Designing a minibinder against an Actinomycetes polysaccharide deacetylase

Target, a polysaccharide deacetylase from Actinomycetes: MVDHGPRTGDRVALTFDADMTDGMLANLRAGRVRSYANLRILDLLEREQVPATFFLTGKWVQRYPDVTRRIAGNPRFELANHTYGHAAFTADCYDLPRLPVDELAADVAKTFEVIEPYGGRQTRYFRFPGLCHDAAALDALAPLGVTVVDGDVVSGDPFAKAWKPLVRAVLDHVRPGSVVIMHVTEANAAMTDEALPHILAGLRERGLTPAPLSEVLAKG

Starting binder: MLTKEQIENIDYPNIDIYQRNFEESSEELANEIVKYVKEKDYDKAKEAIEELTDYIDMWSDIAEFLEK

Structure prediction before any mutation:
């Protein structure tokens, strides 16, 4: 498990989780929610040519194939794994639905299979829902050759009702080698697109440059 | 208060990180409020008060969620 790259240089990784559960799919079918994809984040990252890494649930990819193609088609974007349906594989991971740890390897492998046809900059990076992991879960993943990635700068974007606290949470704590955790899931990123221009400006002021996660984690 | 959907999709590290973030930034904002009041820049003072209020709301939701 890694939560940052080397503290040398000026690179930081902006990472975005794309979440989907069966409950969210039911909300979409019922018309209770129009979309769980914050396309304004993608619009901004593309317009400003900002490298980013997306941790994708398999169910999100299957629900948003056009958005996934858009991500895969951008040479500055990396695709990574966030489980198939956003399940927890440990005890006491908040209120996340739990699956048995002996299903974890198959869940993660299935999610790579769902992502693979889209091409693009595919990675072996994986992030646990809720960042919940223990020795058994990490051991279960060892045969898959994944790199488990947390992050050292937590934006808190699911909790933000305004963009300014989100910007402060990122900029006050970001350092060389930082991995910033955000979301592209609309419900957990309602202020993230409004915050992003200010985050980018603040990174520039601090001499920090967004880069693909693979470059940030590389030993250099 | 987080929605059921948000709760089911939260990616979260340690509450200590959120608490430290809140304590440091709220102190900075409180100092900014006092500074702007002394300078009689009441528009900026009101903006800083609004930002601090929004941050308190955000932290309150985080703390309520993580301390359950």
């Amino acid at each position: 498990m890694v939560d940052h790259g080397p503290r040398t240089g000026d690179r930081v990784a902006l990472t975005f989780d794309a979440d989907m559960t069966d409950g969210m799919l039911a909300n979409l079918r019922a018309g209770r929610v129009r979309s769980y994809a914050n396309l304004r984040i993608l619009d901004l990252l593309e317009r400003e040519q900002v490298p980013a890494t997306f941790f994708l649930t398999g169910k999100w990819v299957q629900r948003y194939p056009d958005v996934t193609r858009r991500i895969a088609g951008n040479p500055r974007f990396e695709l990574a794994n966030h489980t198939y349906g956003h399940a927890a594989f440990t005890a006491d991971c908040y209120d996340l639905p739990r699956l048995p740890v002996d299903e974890l390897a198959a869940d993660v492998a299935k999610t790579f299979e769902v992502i693979e046809p889209y091409g693009g900059r595919q990675t072996r990076y994986f992030r646990f829902p809720g960042l919940c992991h223990d020795a058994a879960a990490l051991d279960a993943l060892a045969p898959l050759g994944v790199t488990v990635v947390d992050g050292d700068v937590v934006s808190g974007d699911p909790f933000a009702k305004a963009w300014k606290p989100l910007v402060r949470a990122v900029l006050d704590h970001v350092r060389p080698g930082s991995v910033v955790i955000m979301h592209v899931t609309e419900a957990n990123a309602a202020m993230t697109d409004e915050a992003l221009p200010h985050i980018l400006a603040g990174l520039r002021e601090r001499g920090l440059t967004p880069a693909p996660l693979s470059e940030v984690l590389a030993k250099g | 208060m987080l929605t059921k959907e948000q709760i089911e999709n939260i990616d979260y590290p340690n509450i200590d990180i959120y608490q430290r973030n809140f304590e440091e930034s709220s102190e900075e904002l409180a100092n900014e409020i006092v500074k702007y009041v002394k300078e009689k820049d009441y528009d900026k003072a009101k903006e800083a008060i609004e930002e601090l209020t929004d941050y308190i709301d955000m932290w309150s939701d985080i703390a309520e969620f993580l301390e359950k």

All structures and binding effects described here are computed predictions, and none has been measured.

What does Tyr55Lys + Met58Ile do to the starting binder? Result: predicted affinity falls sharply. In the binder's third helix, Tyr55 rests against target Pro165 and Arg168, and Met58 against target Gly156, Phe159, Ala160 and Pro165. The mutant has no reliable pose, so its contacts cannot be read. A positive lysine near Arg168 and a branched isoleucine in place of flexible methionine could each spoil the fit. The starting design remains the baseline.

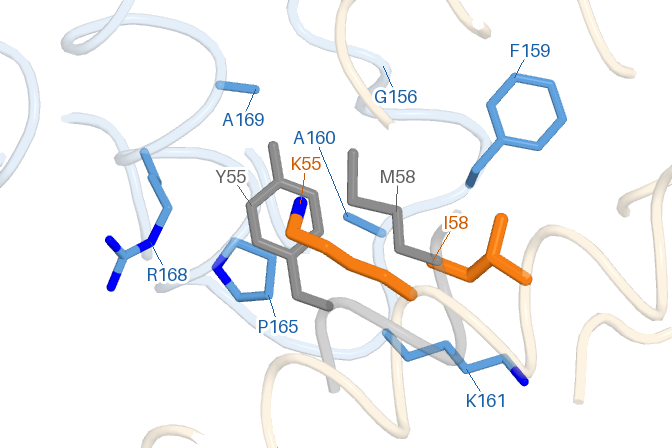
Met58Ile and Tyr55Lys near target Phe159, Pro165 and Arg168, with old side chains gray, new ones orange and target residues blue. Throughout, dashed lines are the polar contacts of just the one model drawn; the text follows the consensus of the predictions, so the two can differ.

How does Asn9Ala + Asn21Leu compare? Result: it ranks about level with the baseline. In the first helix, Asn9 has no steady partner, whereas alanine sits against target Asp19 and bonds through its backbone to target Asn188. In the second helix, Leu21 replaces asparagine's side-chain hydrogen bond to target His173 with a backbone one and also reaches target Val154. The added contacts bring no net gain, and neither change is kept.

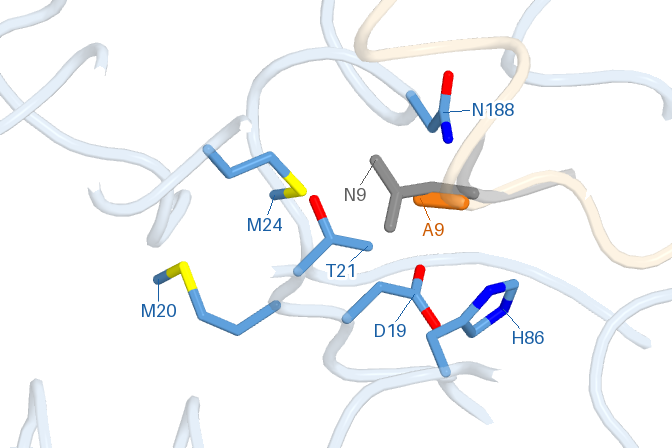
Asn9Ala beside target Asp19, His86 and Asn188.

What about Asn9Ser + Leu66Val? Result: predicted affinity rises. Ser9 lies against target Asp19, makes backbone hydrogen bonds to target His86 and Asn188, and offers Asn188 its hydroxyl, which alanine lacks. Near the binder's C-terminus, Val66 only grazes target Tyr94, against which leucine packs. The small polar serine is the likelier contributor, though the pair is not separated. Both changes enter the baseline.

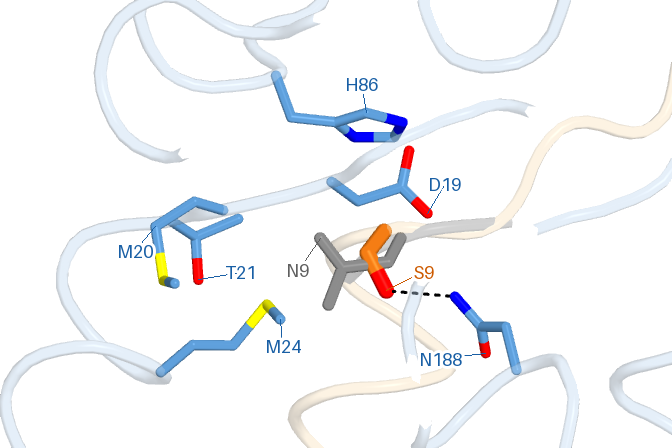
Asn9Ser beside target Asp19, His86 and Asn188.

Where does Pro13Leu + Ser25Thr leave the design? Result: it ranks lower. In the loop after the first helix, Pro13 packs against target Leu131 and Val154; leucine gives this up for a backbone hydrogen bond to target Tyr94. Thr25, in the second helix, preserves serine's contacts with target Arg168 and Asp172. Binder Ser9 loses its side-chain bond to target Asn188, suggesting a disturbance that spreads to the first helix. The baseline stands.

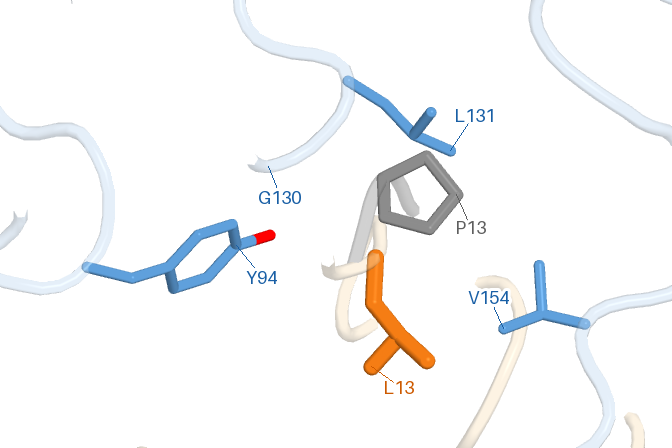
Pro13Leu among target Tyr94, Leu131 and Val154.

What happens with Ser25Leu + Ile62Asn? Result: predicted affinity falls. Leu25 still touches target Arg168 but has no hydroxyl to bond with target Asp172. In the third helix, Asn62 stays against target Phe159, putting a polar amide where a hydrocarbon met the ring, and binder Phe65 loses contact with that ring. Either mismatch could be responsible, and both changes are dropped.

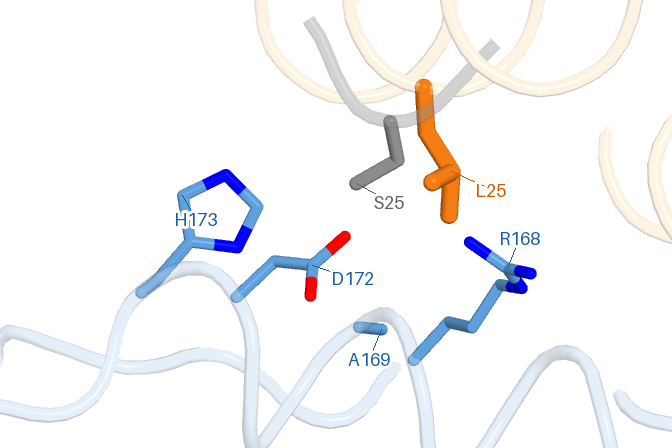
Ser25Leu near target Arg168, Asp172 and His173.

How does the binder respond to Tyr12Phe + Phe65Leu? Result: predicted affinity holds roughly steady. In the loop, Phe12 reproduces tyrosine's packing against target Tyr94, Val154 and Phe159, along with its backbone bond to Tyr94. Leu65 covers target Tyr94 and Phe159 as phenylalanine does. Neither the hydroxyl at 12 nor the ring at 65 seems essential, and the baseline is unchanged.

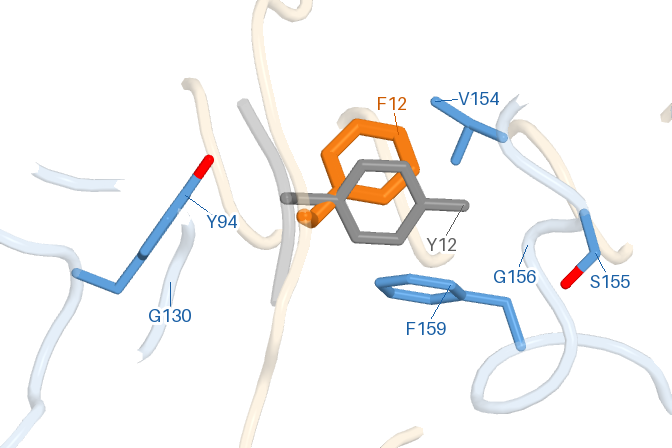
Tyr12Phe among target Tyr94, Val154 and Phe159.

What comes of Glu32Asp + Val66Glu? Result: the ranking hardly moves. In the second helix, the shorter Asp32 loses glutamate's salt bridge to target Arg168, while Glu66 gains a hydrogen bond to target Tyr94. The two may cancel, or both may matter little. Neither is adopted.

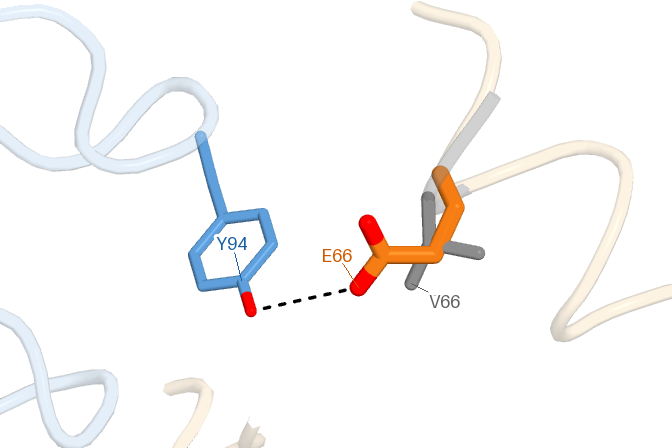
Val66Glu beside target Tyr94.

And Leu29Trp + Ile62Leu? Result: this mutant ranks below the baseline. Trp29, in the second helix, touches target Arg168 as leucine does, and Leu62 still meets target Phe159. However, binder Ser25 loses Arg168, binder Glu51 moves its salt bridge from Arg168 to target Lys164, and binder Glu47 also pairs with Lys164. The bulky indole may be rearranging this charged patch. The changes are discarded.

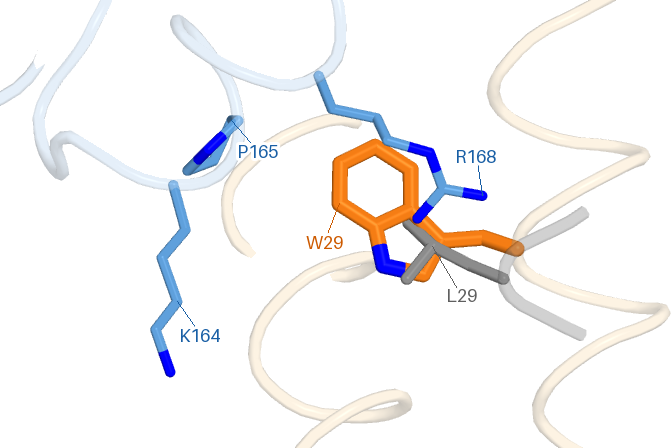
Leu29Trp near target Lys164, Pro165 and Arg168.

What is the effect of Pro13Met + Glu28Lys? Result: predicted affinity goes up. Met13 retains proline's packing against target Leu131 and Val154, although binder Tyr12 loses its backbone bond to target Tyr94. In the second helix, Glu28 sits close to the similarly negative target Asp172, and lysine forms a salt bridge there instead. Turning repulsion into attraction is the most natural explanation, though Met13 may contribute. Both are carried forward.

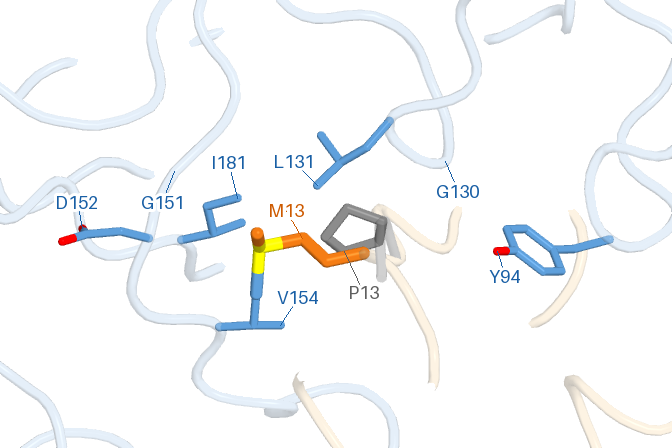
Pro13Met near target Leu131 and Val154.

How does Tyr12Gly + Glu51Leu fare? Result: it ranks much the same as the baseline. Gly12 gives up the ring's packing against target Tyr94 and only brushes target Gly130, Leu131, Val154 and Ile181, while binder Ile10 takes up contact with Tyr94. In the third helix, Leu51 trades the salt bridge to target Arg168 for packing along target Lys164, Pro165 and Arg168. Losses and gains apparently balance, and the baseline stays.

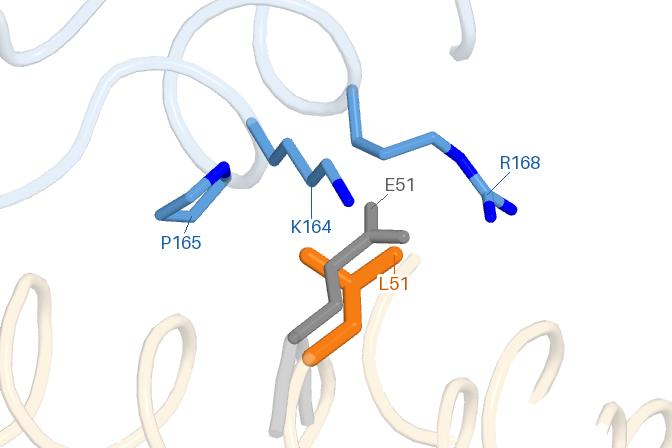
Glu51Leu beside target Lys164, Pro165 and Arg168.

What follows from Ser25Thr + Glu51Leu + Ile62Tyr? Result: predicted affinity rises. Thr25 leaves target Arg168 and hydrogen-bonds to both target Asp172 and His173, as binder Asn21 loses its side-chain bond to the histidine. Leu51 again exchanges a salt bridge for packing, here against target Pro165 and Lys164, whose long chain is largely nonpolar. Tyr62 brings an aromatic ring against target Phe159. Tyrosine is the only change not tried before, but that does not isolate its effect. All three join the baseline.

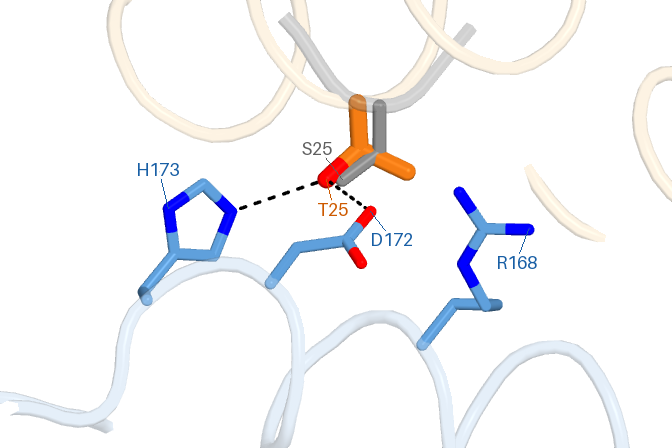
Ser25Thr near target Arg168, Asp172 and His173.

What does Glu5Leu + Tyr12Ala + Leu51Phe produce? Result: the mutant ranks far lower. In the first helix, Glu5 hydrogen-bonds to target Asn27 and packs against target Met24 and Tyr36; leucine contacts target Asn188 instead. Ala12 touches target Ile181 in place of Tyr94 and Gly130, and Phe51 adds target Arg168 to leucine's partners. Binder Gln6 moves from target Ala187 to Phe159, so the first helix appears to settle differently, perhaps for want of its polar anchor. Nothing is kept.

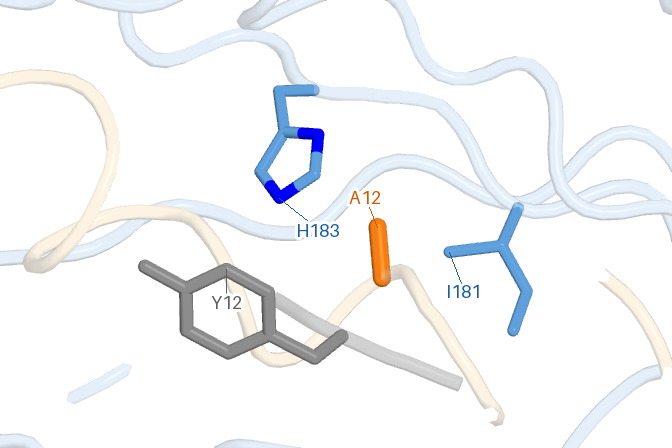
Tyr12Ala near target Ile181 and His183, with the old binder laid onto the new pose.

How about Tyr12Gly + Met13Leu + Ile15Pro? Result: it ranks higher. Gly12 replaces tyrosine's packing with a backbone-to-backbone hydrogen bond to target Gly130, and binder Ile10 picks up target Tyr94 and Leu96. Leu13 keeps methionine's contact with target Val154. Position 15, at the start of the second helix, has no steady partner before or after, but proline may steady the turn. Gly12 and Leu13 have each appeared in mutants that did not improve, so their value probably depends on their neighbors. This becomes the baseline.

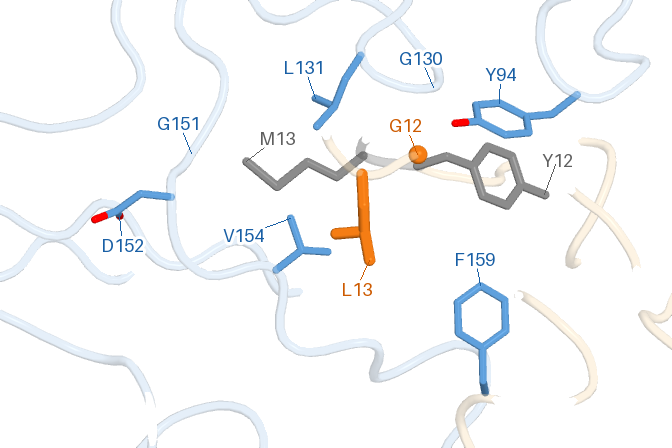
Tyr12Gly and Met13Leu near target Tyr94, Gly130 and Val154.

What does Tyr18Val + Ile49Phe + Thr53Ser do? Result: predicted affinity rises. None of the old residues has a steady target contact. Val18, in the second helix, just skims target Val154, while Phe49 and Ser53, in the third, still have no partner. Direct contacts do not explain the gain. Packing within the binder may shift, since binder Gln6 now engages target Ala187 and Asn188 while binder Ile10 releases target Tyr94 and Leu96. All three are retained.

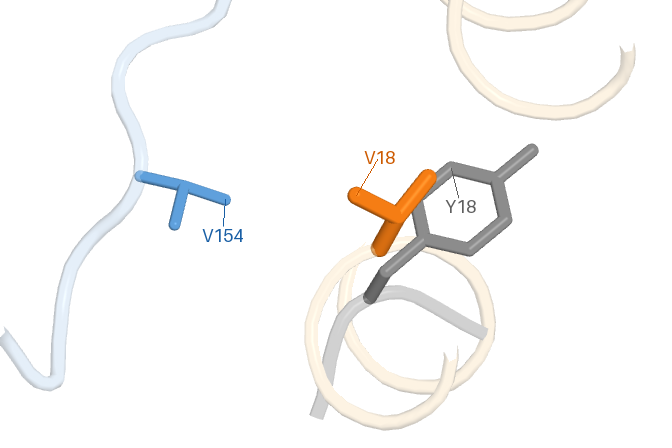
Tyr18Val beside target Val154.

Where does Leu2Phe + Asp54Asn land? Result: it ranks lower. At the N-terminus, Phe2 meets target Phe159 just as leucine does, and in the third helix Asn54 keeps aspartate's contact with target Pro165. Binder Gln6, however, loses its hold on target Ala187 and Asn188. The larger ring may nudge the first helix, or the lost negative charge may matter near the target's lysines. The baseline stands.

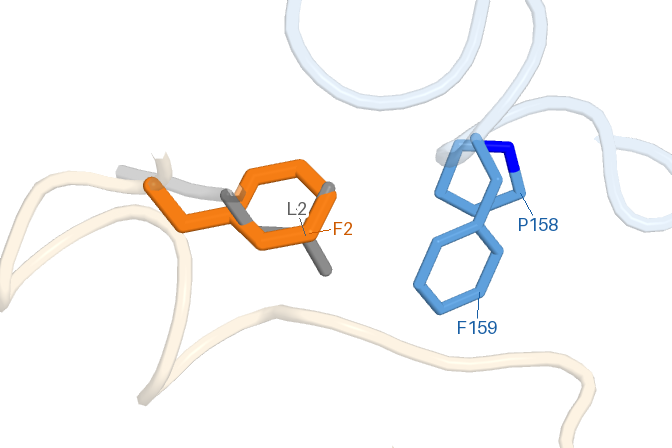
Leu2Phe beside target Pro158 and Phe159.

What happens with Gly12Gln + Val66Leu? Result: predicted affinity drops steeply. Where glycine makes only glancing contact, Gln12 packs against target Val154 and Ile181 and hydrogen-bonds to target Ser155, Asp157 and the backbone of Gly156 and Ile181. Leu66 touches target Tyr94, as valine now does. Meanwhile, binder Asp11 loses its backbone bond to target His183, and binder Gln6 its bonds to target Asn188. Fitting glutamine into this loop may cost more than its new bonds repay, though Leu66 could share the blame. Both are rejected.

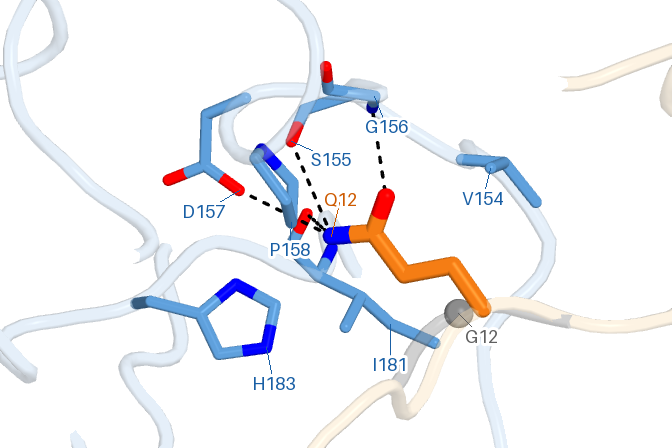
Gly12Gln among target Val154, Ser155, Asp157 and Ile181.

What is the outcome of Glu5Ile + Glu32Asp? Result: predicted affinity falls. Ile5 packs against target Tyr36 and Asn188 but cannot make glutamate's hydrogen bonds to target Asn27 and Tyr36, and binder Gln6 loses its side-chain bond to Asn188. Asp32 keeps the salt bridge to target Arg168 this time. Suspicion therefore falls on position 5, consistent with the earlier leucine there. Neither change is kept.

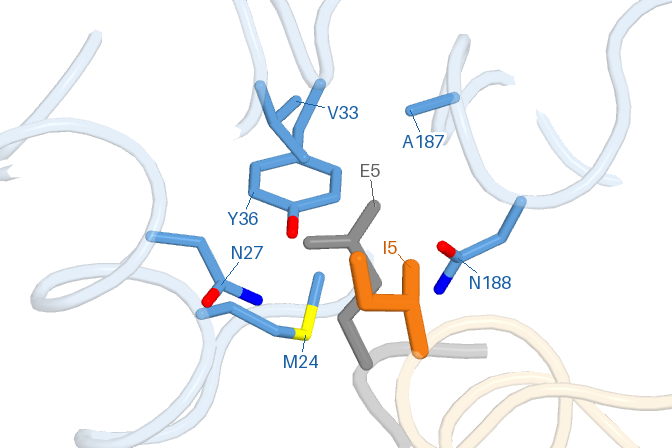
Glu5Ile near target Asn27, Tyr36 and Asn188.

The best design is the baseline established by Tyr18Val + Ile49Phe + Thr53Ser. It ranks far above the start, and its interface is predicted with confidence. It also carries Asn9Ser, Tyr12Gly, Pro13Leu, Ile15Pro, Ser25Thr, Glu28Lys, Glu51Leu, Ile62Tyr and Leu66Val.

Final binder: MLTKEQIESIDGLNPDIVQRNFEETSEKLANEIVKYVKEKDYDKAKEAFELLSDYIDMWSDYAEFVEK

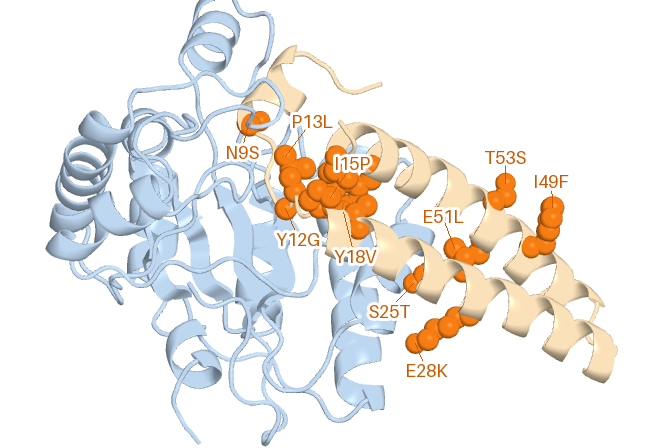
The final complex, with the target pale blue, the binder pale orange and side chains that differ from the start as orange spheres.

So what does this target want? Inferring from combined changes, the predictions favor a largely nonpolar third helix over target Val154, Gly156, Phe159 and Pro165, supplied by binder Leu51, Tyr55, Met58, Trp59 and Tyr62, with phenylalanine or leucine at 65 reaching target Tyr94. Along the second helix they favor a small hydroxyl side chain at 25 for target Asp172 and His173, and a positive one at 28 for Asp172.

In the first helix and loop, the predictions favor polar partners: Glu5 for target Asn27 and Tyr36, and Gln6 and Ser9 for target Asn188. Binder Asp11 bonds to target His82 and His86 despite acidic neighbors, and glycine suits position 12 in the final loop.

They disfavor the mutants that replace Tyr55 and Met58 together, put a hydrophobic residue at 5 or 25, add bulk at 2 or 29, use asparagine or leucine at 62, or place alanine or glutamine at 12. Extra contacts at one residue are not enough for higher predicted affinity, especially when neighboring hydrogen bonds are lost.